Changing a nanobody against an AIG2-like domain protein

The target is a gamma-glutamylcyclotransferase AIG2-like domain-containing protein from unclassified Acidobacteriota.

Target sequence: MSRASEKLFVYGTLRRGHVLHSRLVKMNAKYLGSGRIGGALFDLGKYPGAFPSGSRRSRIHGELYELASPEDQLKALDRLEEYFPKRPRASLFVRRRATVHLNGGRRVRAWVYFLPKRPSKAQMIAGDDYSKPGRARS

Starting nanobody, numbered sequentially along the chain: QVKLEESGGGLVQAGGSLRLSCAASGRPFGLRSMGWFRQTPGKERELVAAIRYIDGITHYADSVKGRFTISRDNAKSTVYLQMNSLKPEDTAVYYCAAAYSLTDPAYWGPGTQVTVSS

Predicted complex (target, then binder):
């Protein structure tokens, strides 16, 4: 039960075609397909960040991956995303589970790196998709 | 592609101070921090100090806490390392870096020598 594989949803620089995707390849994360999560996606100038919203209808586009060795893989991702579990207020991102809506209507639970608080100055990304033209400028 | 230009290195007596500067140009996506690493011959570069772009949160190596201060200007294009109470063991080449995370530097300056004489 507790050894079941974990899933990761990525919406920004870890996605295919983006600058940090090689980190998922190097850790052997397996691509499972495209999906969406609820929340708001912000342009932070050099990378995006999502903030959760339980009542928002916005759908952040991203990619789902399988983590077959989640203890080690999540430790590496936590280091990369600067998630400090004992000090979340100093963290760049915090890791939370969220429901991912897959193409074809299936739903799965996955880990997602969210901003620890809603940015006051950043613009939301139009269309909720970091990979599409029309991202907000900084 | 990021270009990093360092200044402020040199020779100083123990107990003295130096201020390093690093100007960055270029805007690759994914970079989250700038900082300073240092290297002595035969060793790997080690983190000295870093500052995150988005929130200004700083991180310091234990060996420099209380003596070194990293800061940035409001435009976030230049970072500074104020080095006080310098010791001979601080002697190293200091590299400015722009990084995806504290443990994942991506771009480096050419380095500047800091030499602390006893």
């Amino acid at each position: 039960m507790s050894r079941a594989s974990e899933k990761l949803f990525v919406y920004g620089t870890l996605r295919r075609g983006h600058v940090l995707h090689s980190r998922l390849v190097k850790m052997n994360a397996k691509y499972l397909g495209s999906g969406r999560i609820g929340g708001a996606l912000f342009d932070l100038g050099k990378y995006p960040g999502a903030f959760p919203s339980g009542s928002r209808r916005s759908r952040i586009h991203g990619e789902l991956y399988e983590l077959a060795s989640p203890e080690d893989q999540l430790k590496a991702l936590d280091r990369l995303e600067e998630y400090f579990p004992k000090r979340p207020r100093a963290s760049l991102f915090v890791r939370r589970r969220a429901t991912v809506h897959l193409n074809g209507g299936r739903r799965v639970r996955a880990w997602v790196y969210f901003l620890p608080k809603r940015p006051s100055k950043a613009q939301m990304i139009a269309g909720d998709d970091y990979s599409k033209p029309g991202r907000a400028r900084s | 592609q990021v270009k990093l230009e360092e200044s402020g290195g040199g020779l100083v007596q123990a107990g003295g101070s130096l201020r390093l500067s690093c100007a960055a140009s270029g805007r690759p996506f994914g970079l989250r921090s700038m900082g300073w690493f240092r290297q002595t011959p035969g060793k790997e570069r080690e983190l000295v100090a870093a500052i995150r772009y988005i929130d200004g949160i700083t991180h310091y190596a234990d060996s420099v806490k209380g003596r070194f201060t990293i800061s940035r200007d409001n435009a976030k294009s230049t970072v500074y390392l104020q080095m006080n109470s310098l010791k001979p063991e601080d002697t190293a080449v200091y590299y400015c870096a722009a990084a995806y995370s504290l443990t994942d530097p991506a771009y480096w300056g050419p380095g500047t020598q800091v030499t602390v004489s006893s």

All structures and effects of sequence changes here are inferred from computer predictions, not measured.

Problem: Nanobody Tyr100, in CDR3, rests against target Val19 and Leu20. Can changing tyrosine 100 to arginine be regarded as beneficial for predicted binding?

Solution: No, it is predicted to be highly detrimental, and the starting sequence remains the working design. The model cannot place the variant with confidence. A charged side chain probably suits this hydrophobic patch poorly, especially with target Arg23 nearby.

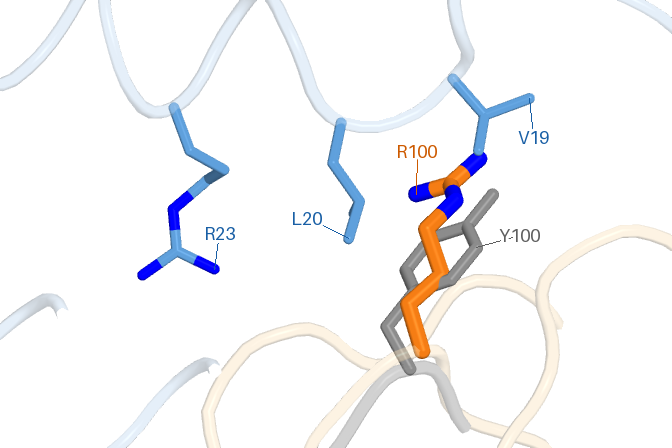
Tyrosine 100 to arginine beside target Val19, Leu20 and Arg23, with the old side chain gray, the new one orange and target residues blue. Dashes in these pictures mark polar contacts in a single prediction; the text counts only contacts that most of the models share.

Problem: Nanobody Leu31, in CDR1, grazes target Lys46 and Tyr47. In CDR2, Arg52 forms a salt bridge with target Glu82, hydrogen-bonds to the Ala90 backbone and lies against Leu92. Determine whether predicted binding rises after changing leucine 31 to aspartate and arginine 52 to valine.

Solution: No, it falls steeply, and both changes are dropped. No reliable binding arrangement emerges. Valine cannot make arginine's polar bonds, a plausible cause, although the aspartate may contribute.

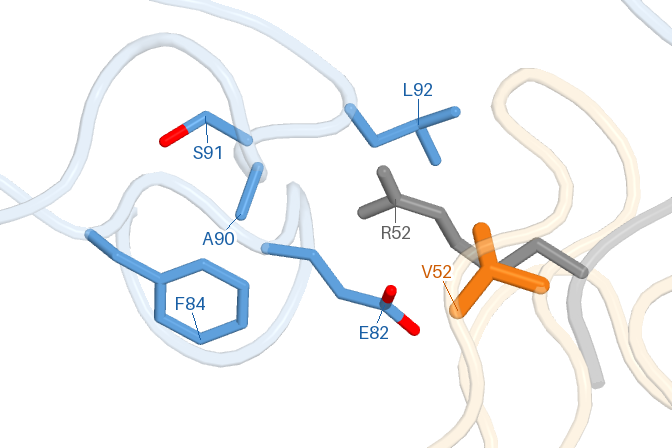
Arginine 52 to valine, overlaid on the earlier design's pose, near target Glu82, Ala90 and Leu92.

Problem: In CDR2, Ile54 lightly touches target Leu44, Tyr47 and Leu92, while Ile57 sits against target Ala90. Is a variant changing isoleucine 54 to leucine and isoleucine 57 to tyrosine expected to keep, gain or lose binding?

Solution: It is likely to gain binding, and becomes the working design. Leu54 settles against target Leu44 and Leu92. Tyr57 retains the Ala90 contact and hydrogen-bonds to target Arg87. Either the closer hydrophobic fit or the added bond could explain the gain.

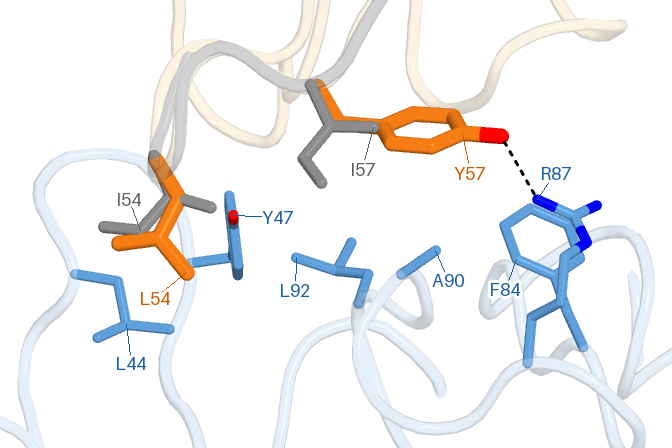
Isoleucine 54 to leucine and isoleucine 57 to tyrosine, with target Leu44, Arg87, Ala90 and Leu92.

Problem: CDR1 residue Phe29 now leans on target Arg137, and CDR3 residue Ser101 lies against target Leu80 and Glu82. Do changes of phenylalanine 29 to tryptophan and serine 101 to leucine benefit predicted binding?

Solution: No, the pair is detrimental in the model and is discarded. Trp29 only brushes target Leu44 and Gly45, and Leu101 keeps just Leu80. The nanobody shifts: its Tyr100 reaches target Thr13, Lys46 and Tyr47, but its Leu102 leaves target Glu82 and its Asp104 loses a salt bridge to target Arg23. One or both larger side chains may push CDR3 out of place.

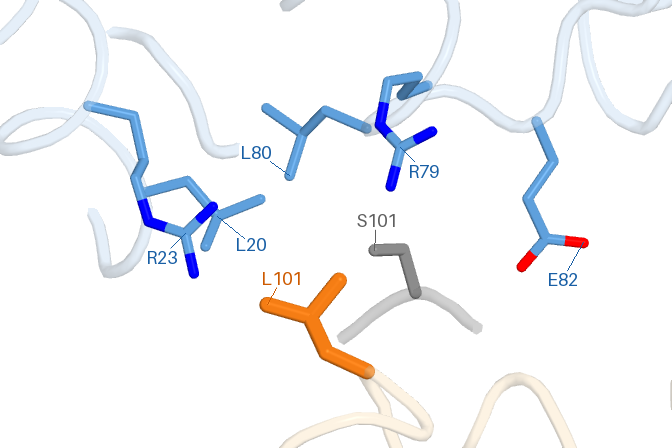
Serine 101 to leucine near target Arg79, Leu80 and Glu82.

Problem: Nanobody Asp104, in CDR3, makes that salt bridge with Arg23 on a target helix. Determine whether predicted binding rises after changing aspartate 104 to lysine.

Solution: No, it falls sharply, so aspartate stays. Lys104 finds no lasting partner, and nanobody Ser101 loses contact with target Glu82. Reversing the charge probably turns attraction to Arg23 into repulsion.

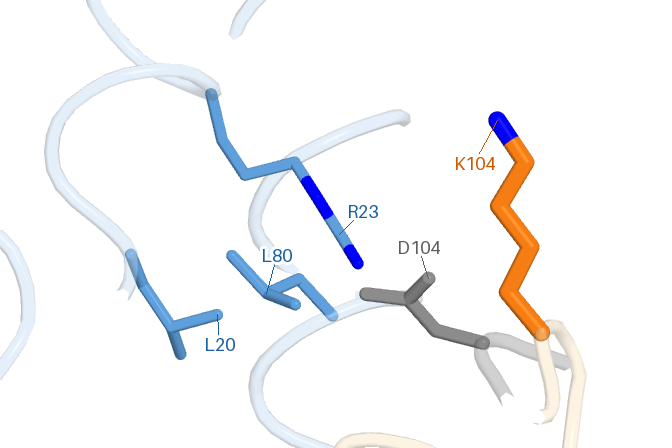
Aspartate 104 to lysine beside target Leu20, Arg23 and Leu80.

Problem: Nanobody Phe29 contacts target Arg137, and nanobody Arg52 engages target Glu82, Ala90 and Leu92. Should changing phenylalanine 29 to aspartate and arginine 52 to tyrosine be expected to keep, gain or lose binding?

Solution: The variant is likely to lose much of its binding, and is set aside. Its position on the target is uncertain. Tyrosine offers bulk but no positive charge for Glu82, which may be the difficulty, though this pair cannot separate the two changes.

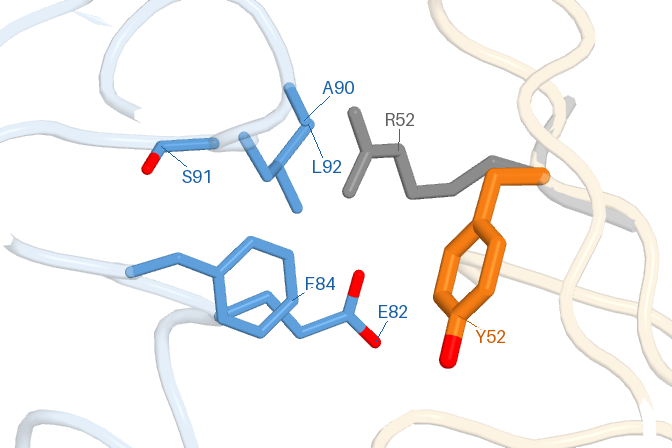
Arginine 52 to tyrosine, overlaid on the earlier design's pose, near target Glu82, Ala90 and Leu92.

Problem: Nanobody Tyr53, in CDR2, has no consistent target contact in the working design. Can changing tyrosine 53 to threonine be considered beneficial for predicted binding?

Solution: No, it is predicted to be inconsequential, and tyrosine stays. Thr53 skims target Lys46, and nanobody Arg72 comes near that same positive charge. The ring apparently contributes little here.

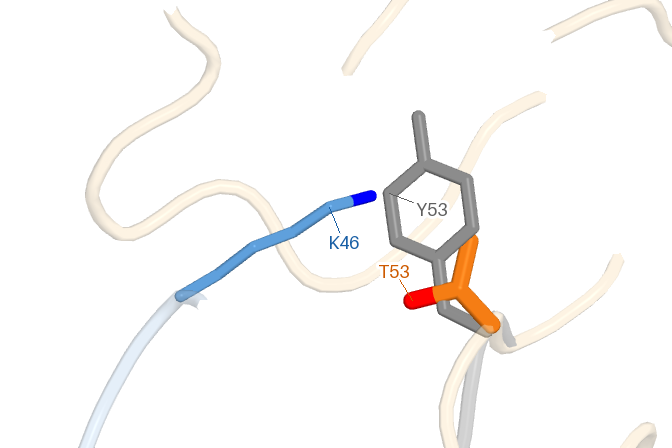
Tyrosine 53 to threonine near target Lys46.

Problem: In CDR1, Arg27 has no stable partner and Pro28 just reaches target Lys46. Determine whether predicted binding rises after changing arginine 27 to lysine and proline 28 to lysine.

Solution: No, it stays about flat, and neither change is kept. Lys27 also lacks a partner, while Lys28 lies against target Lys46. Any benefit of that contact may be offset by the like charges.

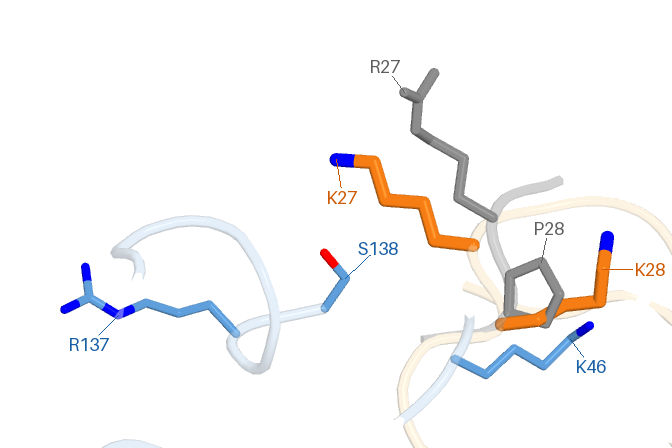
Arginine 27 to lysine and proline 28 to lysine, with target Lys46, Arg137 and Ser138.

Problem: Nanobody Phe29 still rests on target Arg137. Is changing phenylalanine 29 to aspartate alone expected to keep, gain or lose binding?

Solution: It is likely to gain binding, and Asp29 joins the working design. It makes only glancing contact with target Val19, Lys46, Tyr130 and Arg135, so contacts hardly explain the gain. A negative charge may suit the nearby lysine and arginine. The result also points to Tyr52 as the cause of the earlier paired loss.

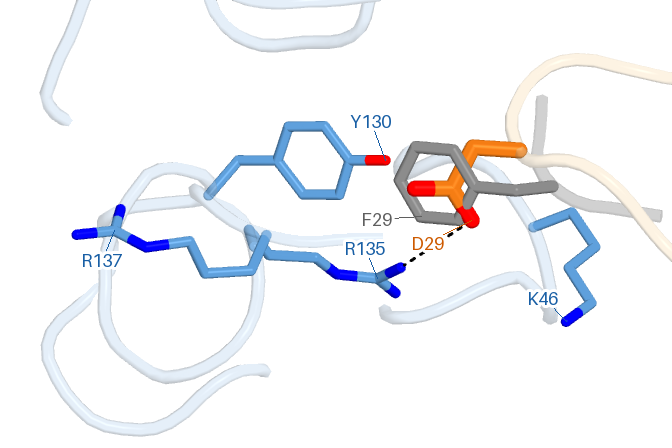
Phenylalanine 29 to aspartate among target Lys46, Tyr130, Arg135 and Arg137.

Problem: Nanobody Asp29 has those light contacts, and nanobody Leu54 fits against target Leu44 and Leu92. Does predicted binding benefit from changing aspartate 29 to glycine and leucine 54 to arginine?

Solution: No, the model finds the pair detrimental, and it is dropped. Gly29 grazes target Val19 and Lys46, while Arg54 keeps Leu92 but loses Leu44. Nanobody Arg27 trades a backbone hydrogen bond to target Lys46 for a bond to the Gly45 backbone. Removing the negative charge or thinning the hydrophobic contact could each be responsible.

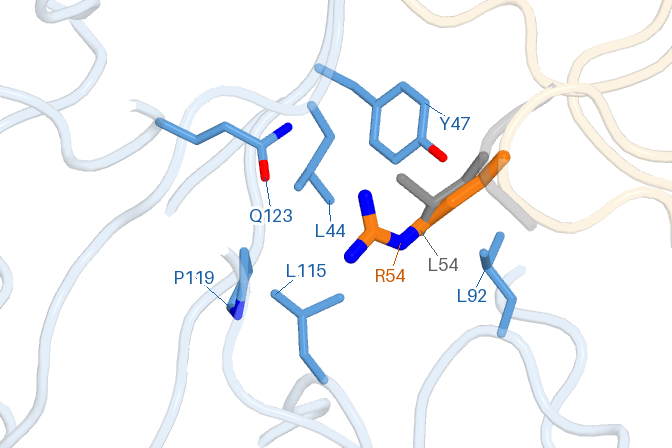
Leucine 54 to arginine near target Leu44, Tyr47 and Leu92.

Problem: In CDR3, Ala99 makes no regular target contact, and Leu102 hydrogen-bonds through its backbone to target Glu82. Determine whether predicted binding rises after changing alanine 99 to methionine and leucine 102 to arginine.

Solution: Yes, it rises, and both changes enter the working design. Arg102 preserves the backbone bond and lies against target Phe84, despite approaching the positive Arg87. Arginine pairs well with aromatic rings, which may explain the gain. Met99 has no steady contact, but could help by shaping the loop.

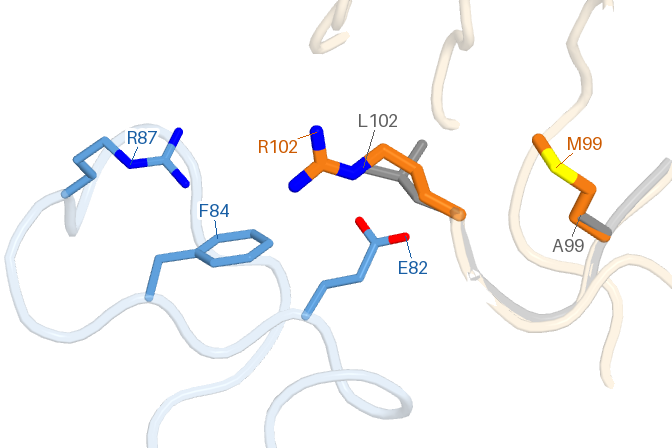
Leucine 102 to arginine and alanine 99 to methionine, with target Glu82, Phe84 and Arg87.

Problem: Nanobody Arg52 retains its salt bridge to target Glu82 and its contacts with Ala90 and Leu92. Would changing arginine 52 to glutamine be expected to keep, gain or lose binding?

Solution: It is likely to lose binding heavily, so arginine stays. Gln52 scarcely reaches target Glu82 and Leu92, and nanobody Leu54 comes away from Leu92. Nanobody Arg102 forms a salt bridge with Glu82 but does not make up the loss. Together with the valine and tyrosine variants, this suggests that the site needs arginine's reach and charge.

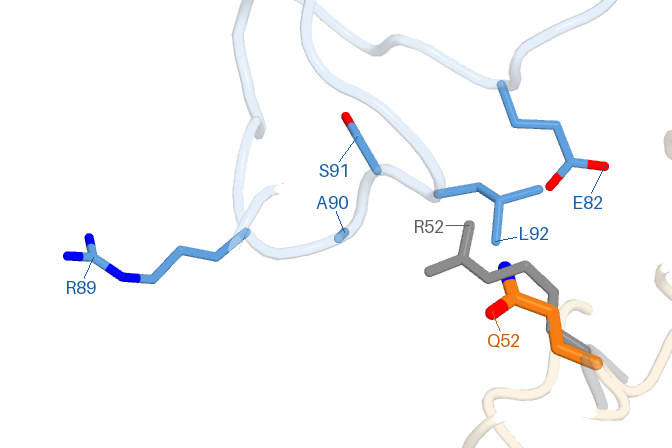
Arginine 52 to glutamine near target Glu82, Ala90 and Leu92.

Problem: Nanobody Arg27 lies against target Lys46 and bonds to it through the backbone, while nanobody Arg102 contacts target Glu82 and Phe84. Can changing arginine 27 to valine and arginine 102 to lysine be regarded as beneficial for predicted binding?

Solution: No, it is predicted to be detrimental, and both arginines stay. Val27 preserves the Lys46 contacts, and nanobody Tyr100 gains contact with target Arg23. Lys102 keeps the backbone bond but loses Phe84. Arginine's flat tip may therefore matter beyond its charge, though valine's share is unknown.

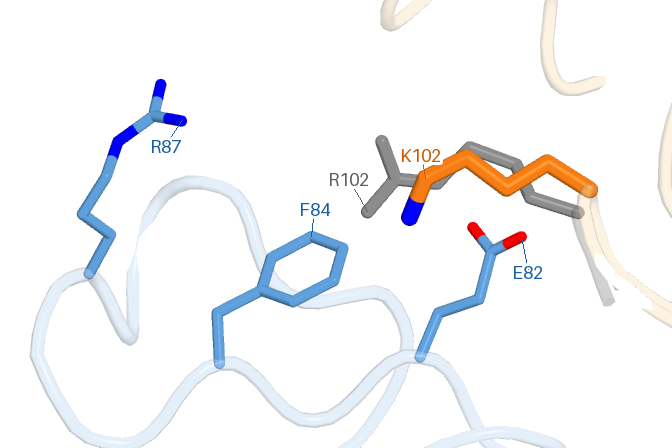
Arginine 102 to lysine beside target Glu82, Phe84 and Arg87.

Problem: Nanobody Tyr100 covers target Val19 and Leu20, while nanobody Asp104 pairs with target Arg23 and touches Leu80. Determine whether predicted binding rises after changing tyrosine 100 to tryptophan and aspartate 104 to asparagine.

Solution: No, it falls, and the working design stands. Trp100 covers the same residues, and nanobody Ser101 gains a hydrogen bond to the target's Arg79 backbone. Asn104 keeps Leu80 but offers Arg23 only a neutral hydrogen bond. The missing charge is a likely cause, consistent with the larger loss for lysine, though tryptophan may contribute.

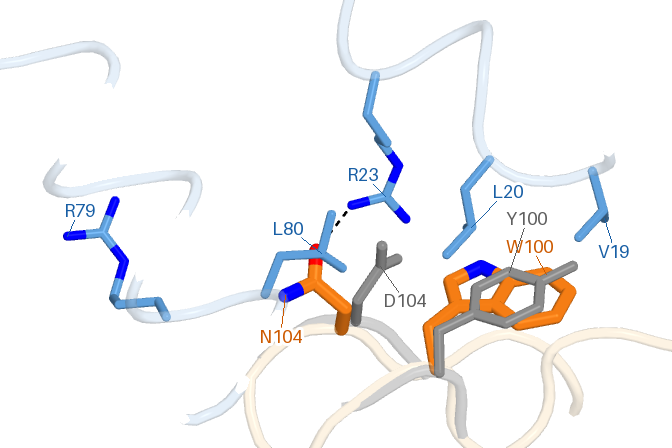
Tyrosine 100 to tryptophan and aspartate 104 to asparagine, with target Val19, Leu20, Arg23 and Leu80.

Problem: In CDR1, Arg27 contacts target Lys46. Nanobody Arg32 rests on target Tyr47 and Leu92, hydrogen-bonds to the Leu80 backbone and forms a salt bridge with Glu81. Is changing arginine 27 to tyrosine and arginine 32 to glutamine expected to keep, gain or lose binding?

Solution: A large loss is likely, and neither change is kept. Tyr27 preserves the Lys46 contacts. Gln32 keeps target Tyr47, Leu80 and Leu92 and adds Glu82, which also gains a salt bridge from nanobody Arg102. The bridge to Glu81 disappears, however, making it the likeliest cause, although the changes are not tested separately.

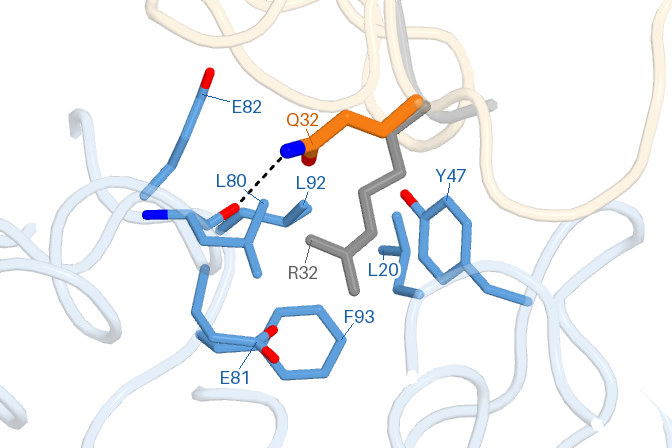
Arginine 32 to glutamine among target Tyr47, Leu80, Glu81, Glu82 and Leu92.

The best design overall carries Asp29, Leu54, Tyr57, Met99 and Arg102. It is predicted to bind far better than the starting nanobody, with a confidently modelled interface.

Final sequence: QVKLEESGGGLVQAGGSLRLSCAASGRPDGLRSMGWFRQTPGKERELVAAIRYLDGYTHYADSVKGRFTISRDNAKSTVYLQMNSLKPEDTAVYYCAAMYSRTDPAYWGPGTQVTVSS

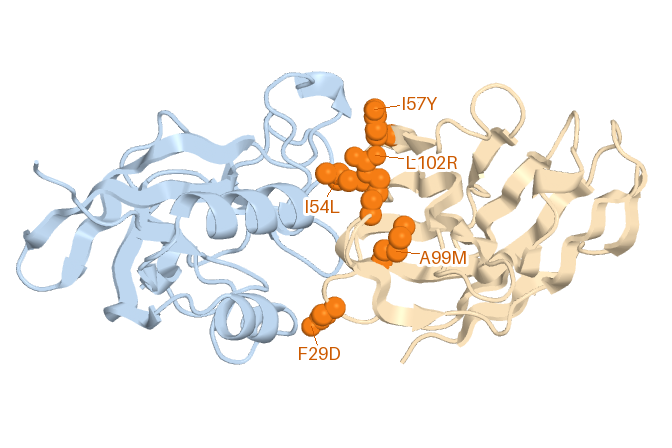
The final complex, with the target pale blue, the nanobody pale orange and side chains that differ from the start as orange spheres.

Against this target, the predictions favor matched charges: nanobody Arg52 for target Glu82, Asp104 for target Arg23 and, on less direct evidence, Arg32 for target Glu81. They also favor aspartate over phenylalanine at nanobody position 29, near target Lys46 and Arg135.

Around those charges, the favored designs place a hydrophobic leucine at 54 against target Leu44 and Leu92, tyrosine at 57 against Ala90, and an aromatic ring at 100 over Val19 and Leu20. They keep a small serine at 101 beside target Leu80 and Glu82, and put arginine at 102 against Phe84, although these preferences rest mostly on paired changes. Nanobody positions 27 and 30 hold target Lys46 through backbone bonds, while positions 28 and 53 appear tolerant.

The predictions argue against neutralizing or reversing the salt-bridging residues, putting arginine on the Val19 and Leu20 patch, or enlarging nanobody positions 29 and 101 together.